Q: What is the target, and where is the site?

A: It is L-dopachrome isomerase from Cucujiformia, or possibly one domain of it. The site combines helices and loops, mixing aromatic, aliphatic and charged side chains. None of the binders here has been made or assayed, so every structure and binding effect is a prediction.

Q: Here is the target sequence: MPYFCLETNVPDEKIPADLPAKLCEVMAESSAKPLDVCCASVTGGVKMSWGGNNEPAALATFVGLAAIGVIGVEENKKHTKAFTDYLTKSIGIRADRIYITFIDAKTSGLGSKGTTYHEIYGF

The starting binder is a nanobody, numbered sequentially rather than by an antibody scheme: EVQLVESGGGLVQPGGSLTLSCAASGFEVSDYVMAWYRQAPGKKRELVAFITESGIINYMDSVKGRFTISRDNAKNSVYLQMNSLRAEDTAVYYCAALYLSPISLSWGQGTLVTVSS

Predicted starting complex, target first:
């Protein structure tokens, strides 16, 4: 973990099949985390309005653990630039039509493998 | 095969110092969050300190200012410098590597630190 969820009104047929894999590469670099712990999902063809029009837009969520330095004021600036630049390049969404919400999941707020990170790490 | 081998434990008087070492094999210590835990007799194992891949460091409150975690990538090792030791620091100290996916830990066998006059 971290992970990134993207919703966009860009039609599915215009979204590269490898966009989730490429977003994991962006995430791994901006987070300094191994690629194999990153996860990304993309939902295209979403009915979406921004500023009263249907031009390309995106709503995204980036979830990470502040406790291990993934989420923070400076970290989120780096993530925002990296993801915005890539989304603009890859699927043609203007930078000012992308929202990214950053969530510090906390180790107690993130579960995997039938347990929480807090239960396994003890912090 | 992943292995973590702790060393440097022993008997020390209150106020004394010890340096614990953790030699890793089967992985690079720079690729994971590395931690020291301890377990005192009759108590649960507790986090002492960790150092992340990017070098972010955290300590439990009772050891702040007395203990220092560090990493030497060339020796593939992690260290815990313990100063101003107190009787309540008596425990078996464990080195651990924390995995994000799948969620898990790898443990060493531990090294005993006894602080006693």
């Amino acid at each position: 973990m971290p992970y990134f969820c993207l919703e966009t009104n860009v039609p599915d047929e215009k979204i590269p099949a490898d966009l989730p894999a490429k977003l994991c590469e962006v995430m791994a670099e901006s987070s300094a985390k191994p690629l194999d712990v990153c996860c990304a999902s993309v939902t295209g063809g979403v009915k979406m309005s921004w500023g009263g029009n249907n031009e390309p837009a995106a709503l995204a969520t980036f979830v990470g653990l502040a406790a291990i330095g993934v989420i923070g004021v400076e970290e989120n600036k780096k993530h925002t630039k990296a993801f915005t630049d890539y989304l603009t390049k890859s699927i043609g969404i203007r930078a000012d039509r992308i929202y990214i919400t950053f969530i510090d999941a906390k180790t107690s707020g993130l579960g995997s493998k039938g347990t929480t990170y807090h239960e396994i790490y003890g912090f | 095969e992943v292995q973590l081998v702790e060393s440097g434990g022993g008997l020390v008087q209150p106020g004394g110092s010890l340096t614990l070492s953790c030699a890793a094999s089967g992985f690079e210590v720079s690729d994971y969050v590395m931690a020291w835990y301890r377990q005192a007799p009759g108590k649960k194992r507790e986090l002492v300190a960790f150092i992340t891949e990017s070098g972010i460091i955290n300590y439990m409150d009772s050891v702040k200012g007395r203990f220092t975690i560090s990493r030497d990538n060339a020796k593939n090792s992690v260290y815990l410098q313990m100063n101003s030791l107190r009787a309540e620091d008596t425990a078996v100290y464990y080195c651990a590597a924390l995995y994000l996916s799948p969620i898990s830990l790898s443990w060493g066998q531990g090294t005993l630190v006894t602080v006693s006059s």

Each step mutates the best design so far. What does S101R do in CDR3?

A: It is disfavored by the calculation. S101 rests against target V37, whereas the arginine variant cannot be placed reliably, so contacts offer no explanation.

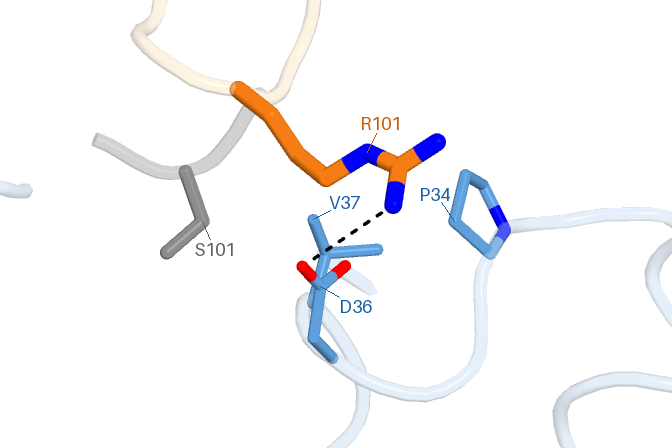
S101R is shown near target P34, D36 and V37, with the old side chain gray, the new one orange and target residues blue. Throughout, dashed lines are the polar contacts of just the one model drawn; the discussion ignores those that don't recur across predictions.

Q: What about L98I with I103S, both in CDR3?

A: The pair is predicted to be harmful. Position 98 still touches target Y121 and F123. Serine at 103 keeps the backbone hydrogen bond to target K113 but loses packing against K113, T115 and Y117, and binder L100 also loses target Y117. Reduced hydrophobic coverage is a plausible cause, though neither mutation is isolated.

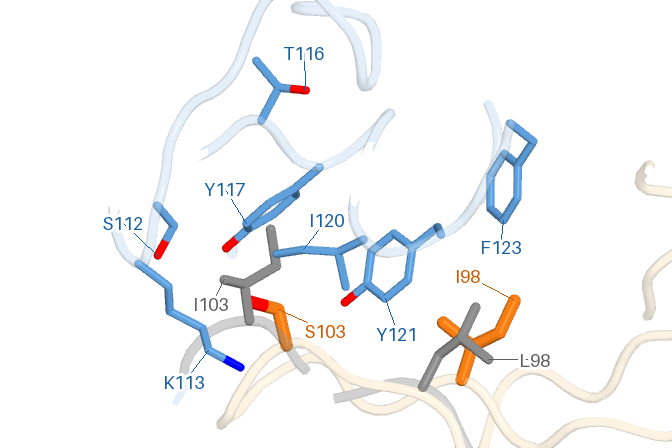
L98I and I103S are shown with target K113, Y117, I120, Y121 and F123.

Q: And E28T, S54D and I103L together?

A: They are predicted to be harmless but bring no gain, so the starting design stays. Position 28 in CDR1 makes no lasting contact either way. D54 in CDR2 reaches target A32, while L103 trades packing against target K113 and T115 for S112 and Y121.

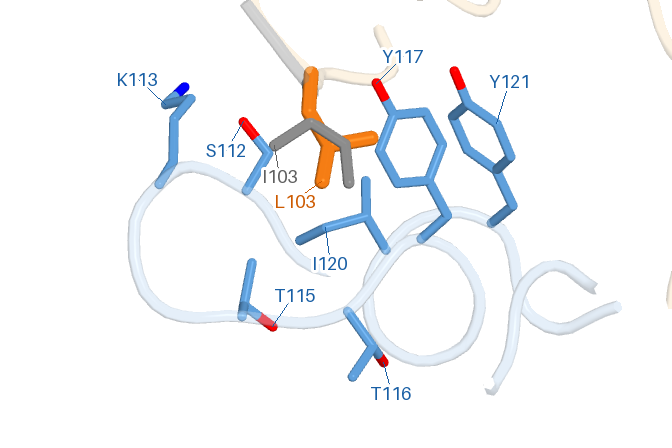
I103L is shown among target S112, K113, T115, Y117, I120 and Y121.

Q: How do L100D and S101Y fare in CDR3?

A: They score level with the start and are set aside. Aspartate gives up leucine's contacts with target K33 and I68 but adds hydrogen bonds to target Y117 and the M1 backbone, perhaps in compensation. Y101 touches target V37 as serine does.

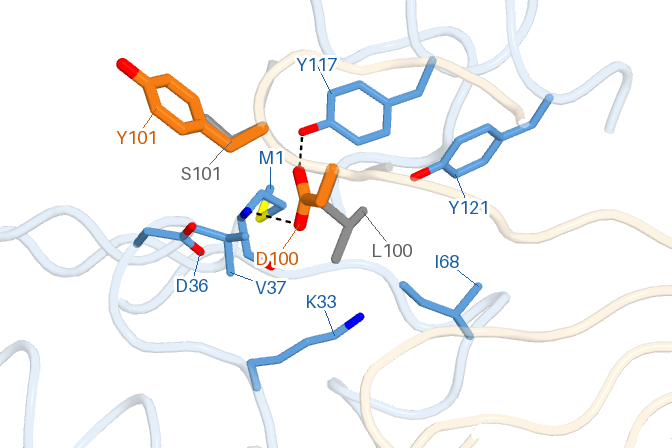
L100D and S101Y appear with target M1, K33, V37, I68 and Y117.

Q: What happens with E53D in CDR2 plus L98Y and L100I?

A: This variant scores far below the start. Originally, E53 forms a salt bridge with target K33, L98 meets target Y121 and F123, and L100 lies among target K33, V37, I68 and Y117. The variant has no dependable placement, and no single mutation can be blamed.

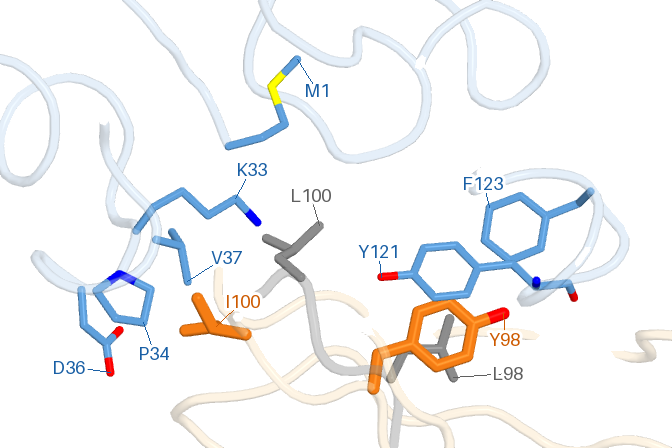
L98Y and L100I are overlaid on the earlier design's pose, near target K33, V37, Y121 and F123.

Q: What about V33Y in CDR1?

A: It is expected to reduce affinity. Binder V33 only grazes target I68. Tyrosine may be too bulky there, but its modelled placement is too uncertain to tell.

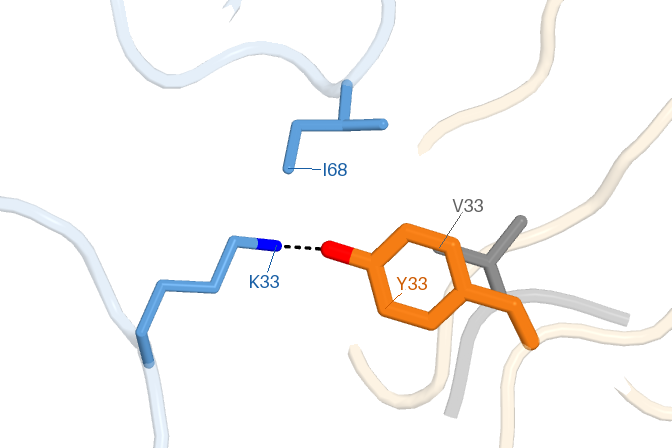
V33Y is shown beside target K33 and I68.

Q: And I57T in CDR2 with Y99F in CDR3?

A: The calculation disfavors them. Position 57 has no persistent target contact, and position 99 keeps its backbone hydrogen bond to target Y121. Binder I103 shifts from target T115 to Y121, which does not clearly explain the decline.

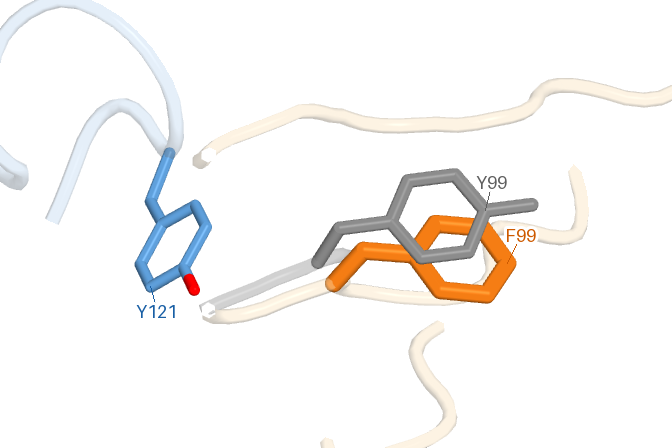
Y99F is shown with target Y121.

Q: What comes of S54D, I56L and I103L?

A: The combination is computed to be favorable and becomes the best design so far. D54 gains target A32, L56 in CDR2 moves from target G69 to I68, and L103 again picks up target S112 and Y121. Since S54D and I103L are neutral alongside E28T, hydrophobic contact from L56 may make the difference, though I56L is never tried alone.

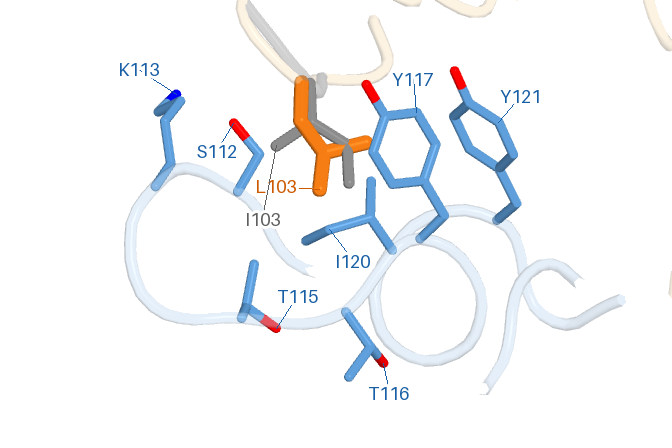
I103L appears with target S112, K113, Y117, I120 and Y121.

Q: On that background, what does F50L do in CDR2?

A: It is expected to enhance affinity and is carried forward. Leucine touches target F123 just as phenylalanine does. Elsewhere, binder N58 gains a hydrogen bond to the target A67 backbone, and binder S101 swaps target V37 for a hydrogen bond to D36. Binder L56 loses target I68, and L100 loses its backbone bond to target Y117. The smaller side chain may let the binder settle differently.

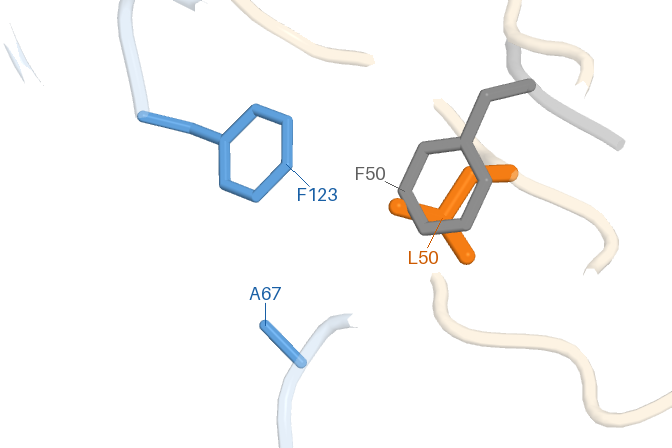
F50L is shown near target A67 and F123.

Q: How about V33I, D54N and I57T?

A: They are computed to be neutral and are not kept. Position 33 still meets target I68, N54 sits more firmly against target A32, and position 57 still lacks a steady partner.

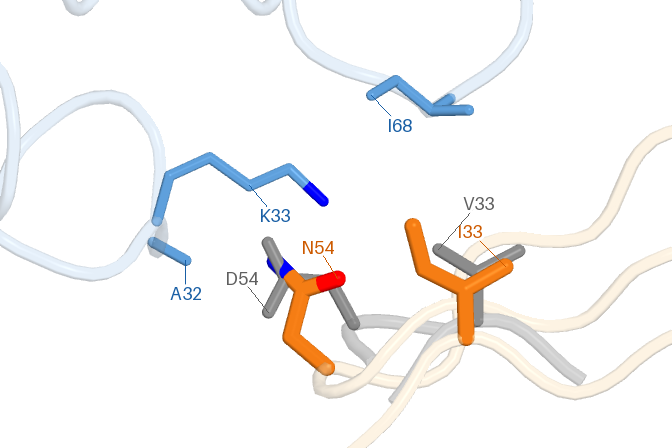
V33I and D54N are shown with target A32, K33 and I68.

Q: What about L100W with L103V?

A: This step scores below the best design so far. Tryptophan gains target M1 but loses K33 and Y117, while valine retains leucine's partners and adds target K113. The large ring may fit poorly, although the two effects cannot be separated.

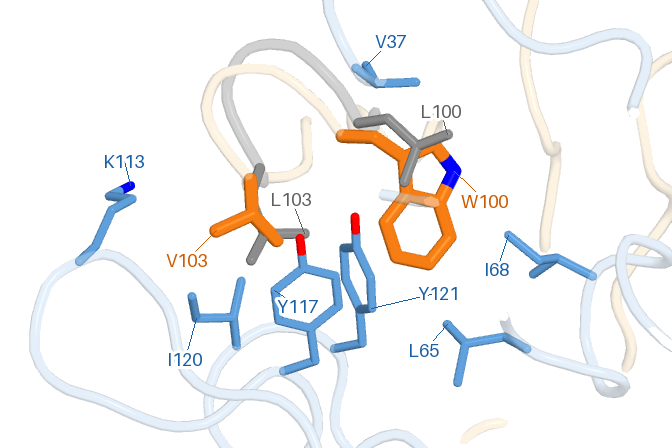
L100W and L103V appear among target V37, I68, K113, Y117, I120 and Y121.

Q: And S101D?

A: It is predicted to be harmless, without improving anything, so serine stays. The hydrogen bond to target D36 gives way to two neighboring negative charges. New contacts, from binder L56 to target G69 and binder L105 to target I120, may offset the repulsion.

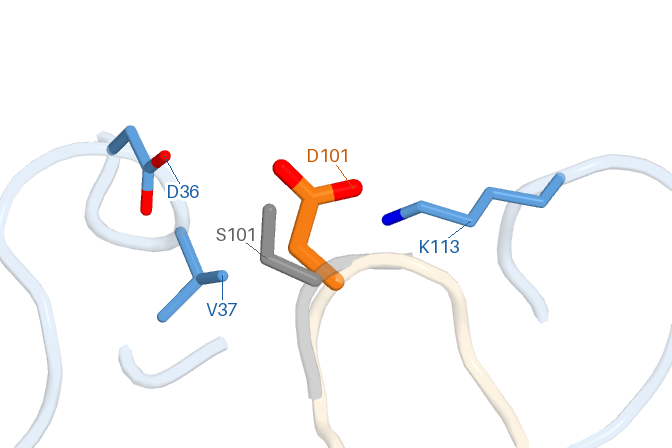
S101D is shown near target D36, V37 and K113.

Q: What does T52H do in CDR2?

A: It is computed to be unfavorable. Histidine keeps threonine's contact with target I68 and hydrogen-bonds to the backbone of target A67 and G69, but binder N58 loses its own bond to A67. Added hydrogen bonds may not pay when they displace an existing one.

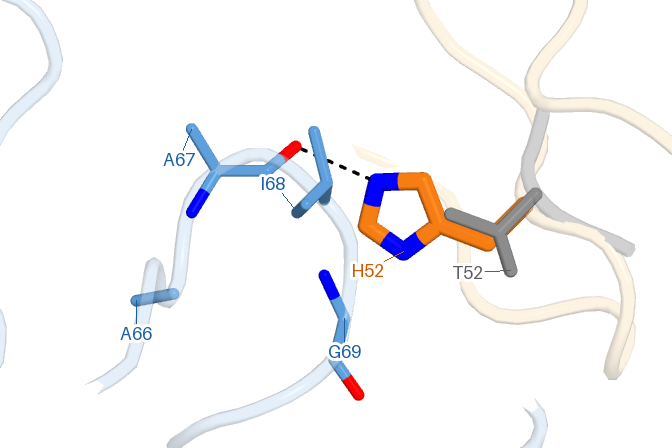
T52H is shown beside target A66, A67, I68 and G69.

Q: And L103W?

A: Reduced affinity is expected. Tryptophan keeps target Y117, I120 and Y121 and spreads onto G111, S112, T115 and T116. The wider contact does not explain the result, though accommodating the ring could strain the loop.

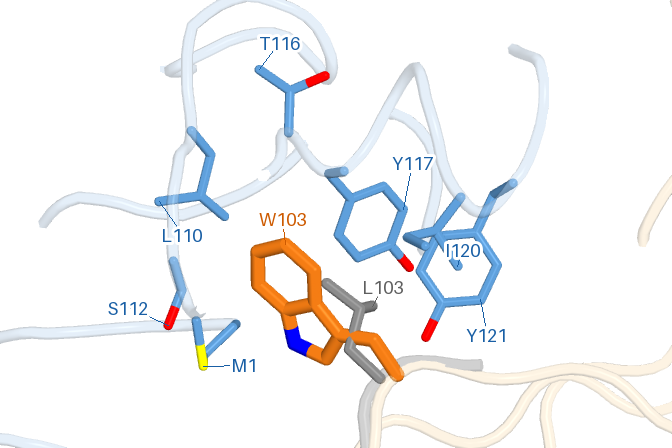
L103W appears with target S112, T116, Y117, I120 and Y121.

Q: How do P102E and L105V fare in CDR3?

A: They are predicted to be helpful, and both are kept. Proline has no steady contact, whereas glutamate brushes target K113; valine preserves leucine's contact with target Y121. Binder D54 and L56 engage target A32 and G69, and binder L100 exchanges target V37 and Y117 for Y121. Removing proline may relax the loop, or glutamate may attract the lysine, but neither mutation can be credited alone.

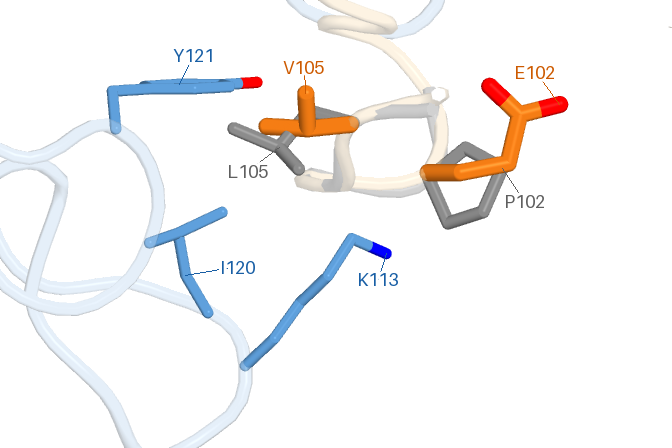
P102E and L105V are shown with target K113, I120 and Y121.

Q: What about V33I by itself?

A: It scores about even, so valine remains. Isoleucine turns a glancing touch on target I68 into fuller contact, with no evident benefit.

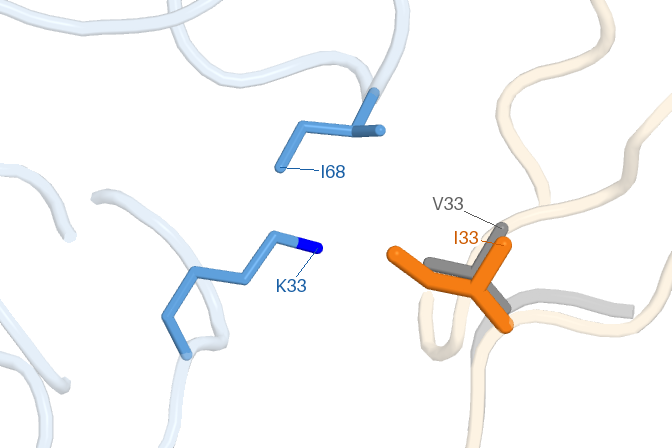
V33I is shown next to target K33 and I68.

Q: And L103D?

A: The mutation is predicted to be harmful. Aspartate forms a salt bridge with target K113 and a hydrogen bond to Y117, but drops S112, T115 and Y121. Binder Y99 also loses its backbone bond to target Y121. The polar gains probably fail to repay the cost of stripping water from a charge beside hydrophobic residues.

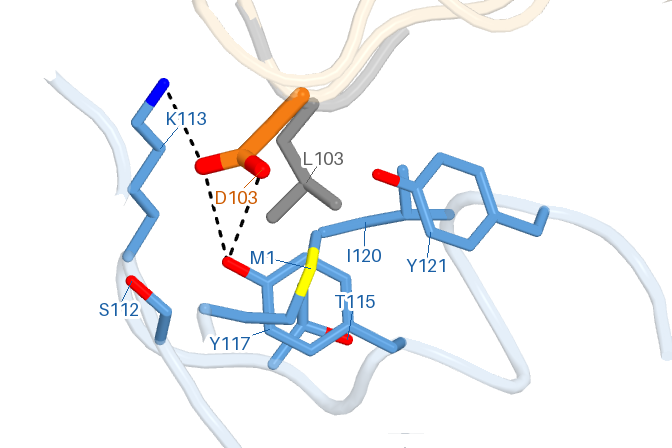
L103D appears among target S112, K113, T115, Y117, I120 and Y121.

Q: Which design comes out best overall?

A: The one carrying F50L, S54D, I56L, P102E, I103L and L105V. It scores far above the start, and its interface is predicted with confidence.

Its sequence is: EVQLVESGGGLVQPGGSLTLSCAASGFEVSDYVMAWYRQAPGKKRELVALITEDGLINYMDSVKGRFTISRDNAKNSVYLQMNSLRAEDTAVYYCAALYLSELSVSWGQGTLVTVSS

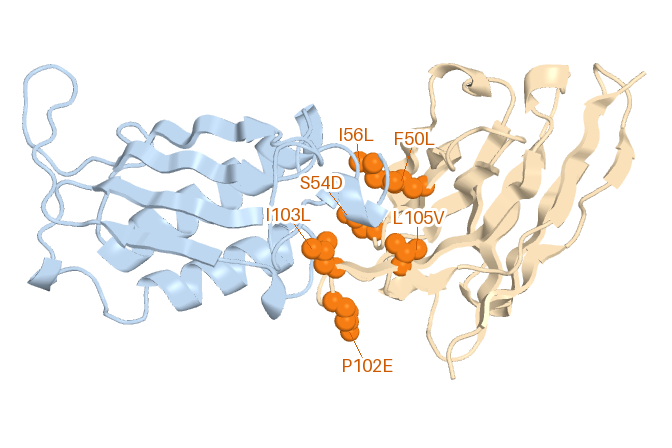
The final complex is shown with the target pale blue, the binder pale orange and side chains that differ from the start as orange spheres.

Q: What does this target want from a binder?

A: The predictions favor medium-sized hydrophobic side chains against target Y117, I120, Y121 and F123. Binder L103 spans the first three, L98, L100 and V105 meet Y121, and L47, L50 and L98 cover F123. Leucine is preferred to phenylalanine at 50, and to tryptophan or aspartate at 103. Binder T52, D54 and L56 extend the interface to target I68, G69 and A32, respectively.

Polar anchors complete the modelled interface: binder E53 pairs with target K33, N58 bonds to target A67, S101 to target D36, and framework Y37 and the Y99 backbone to target Y121. There is some latitude, since S101D, V33I and the L100D and S101Y pair are tolerated. The predictions argue against tyrosine at binder position 33, histidine at 52 and arginine at 101, and against assuming that extra contacts mean a better fit.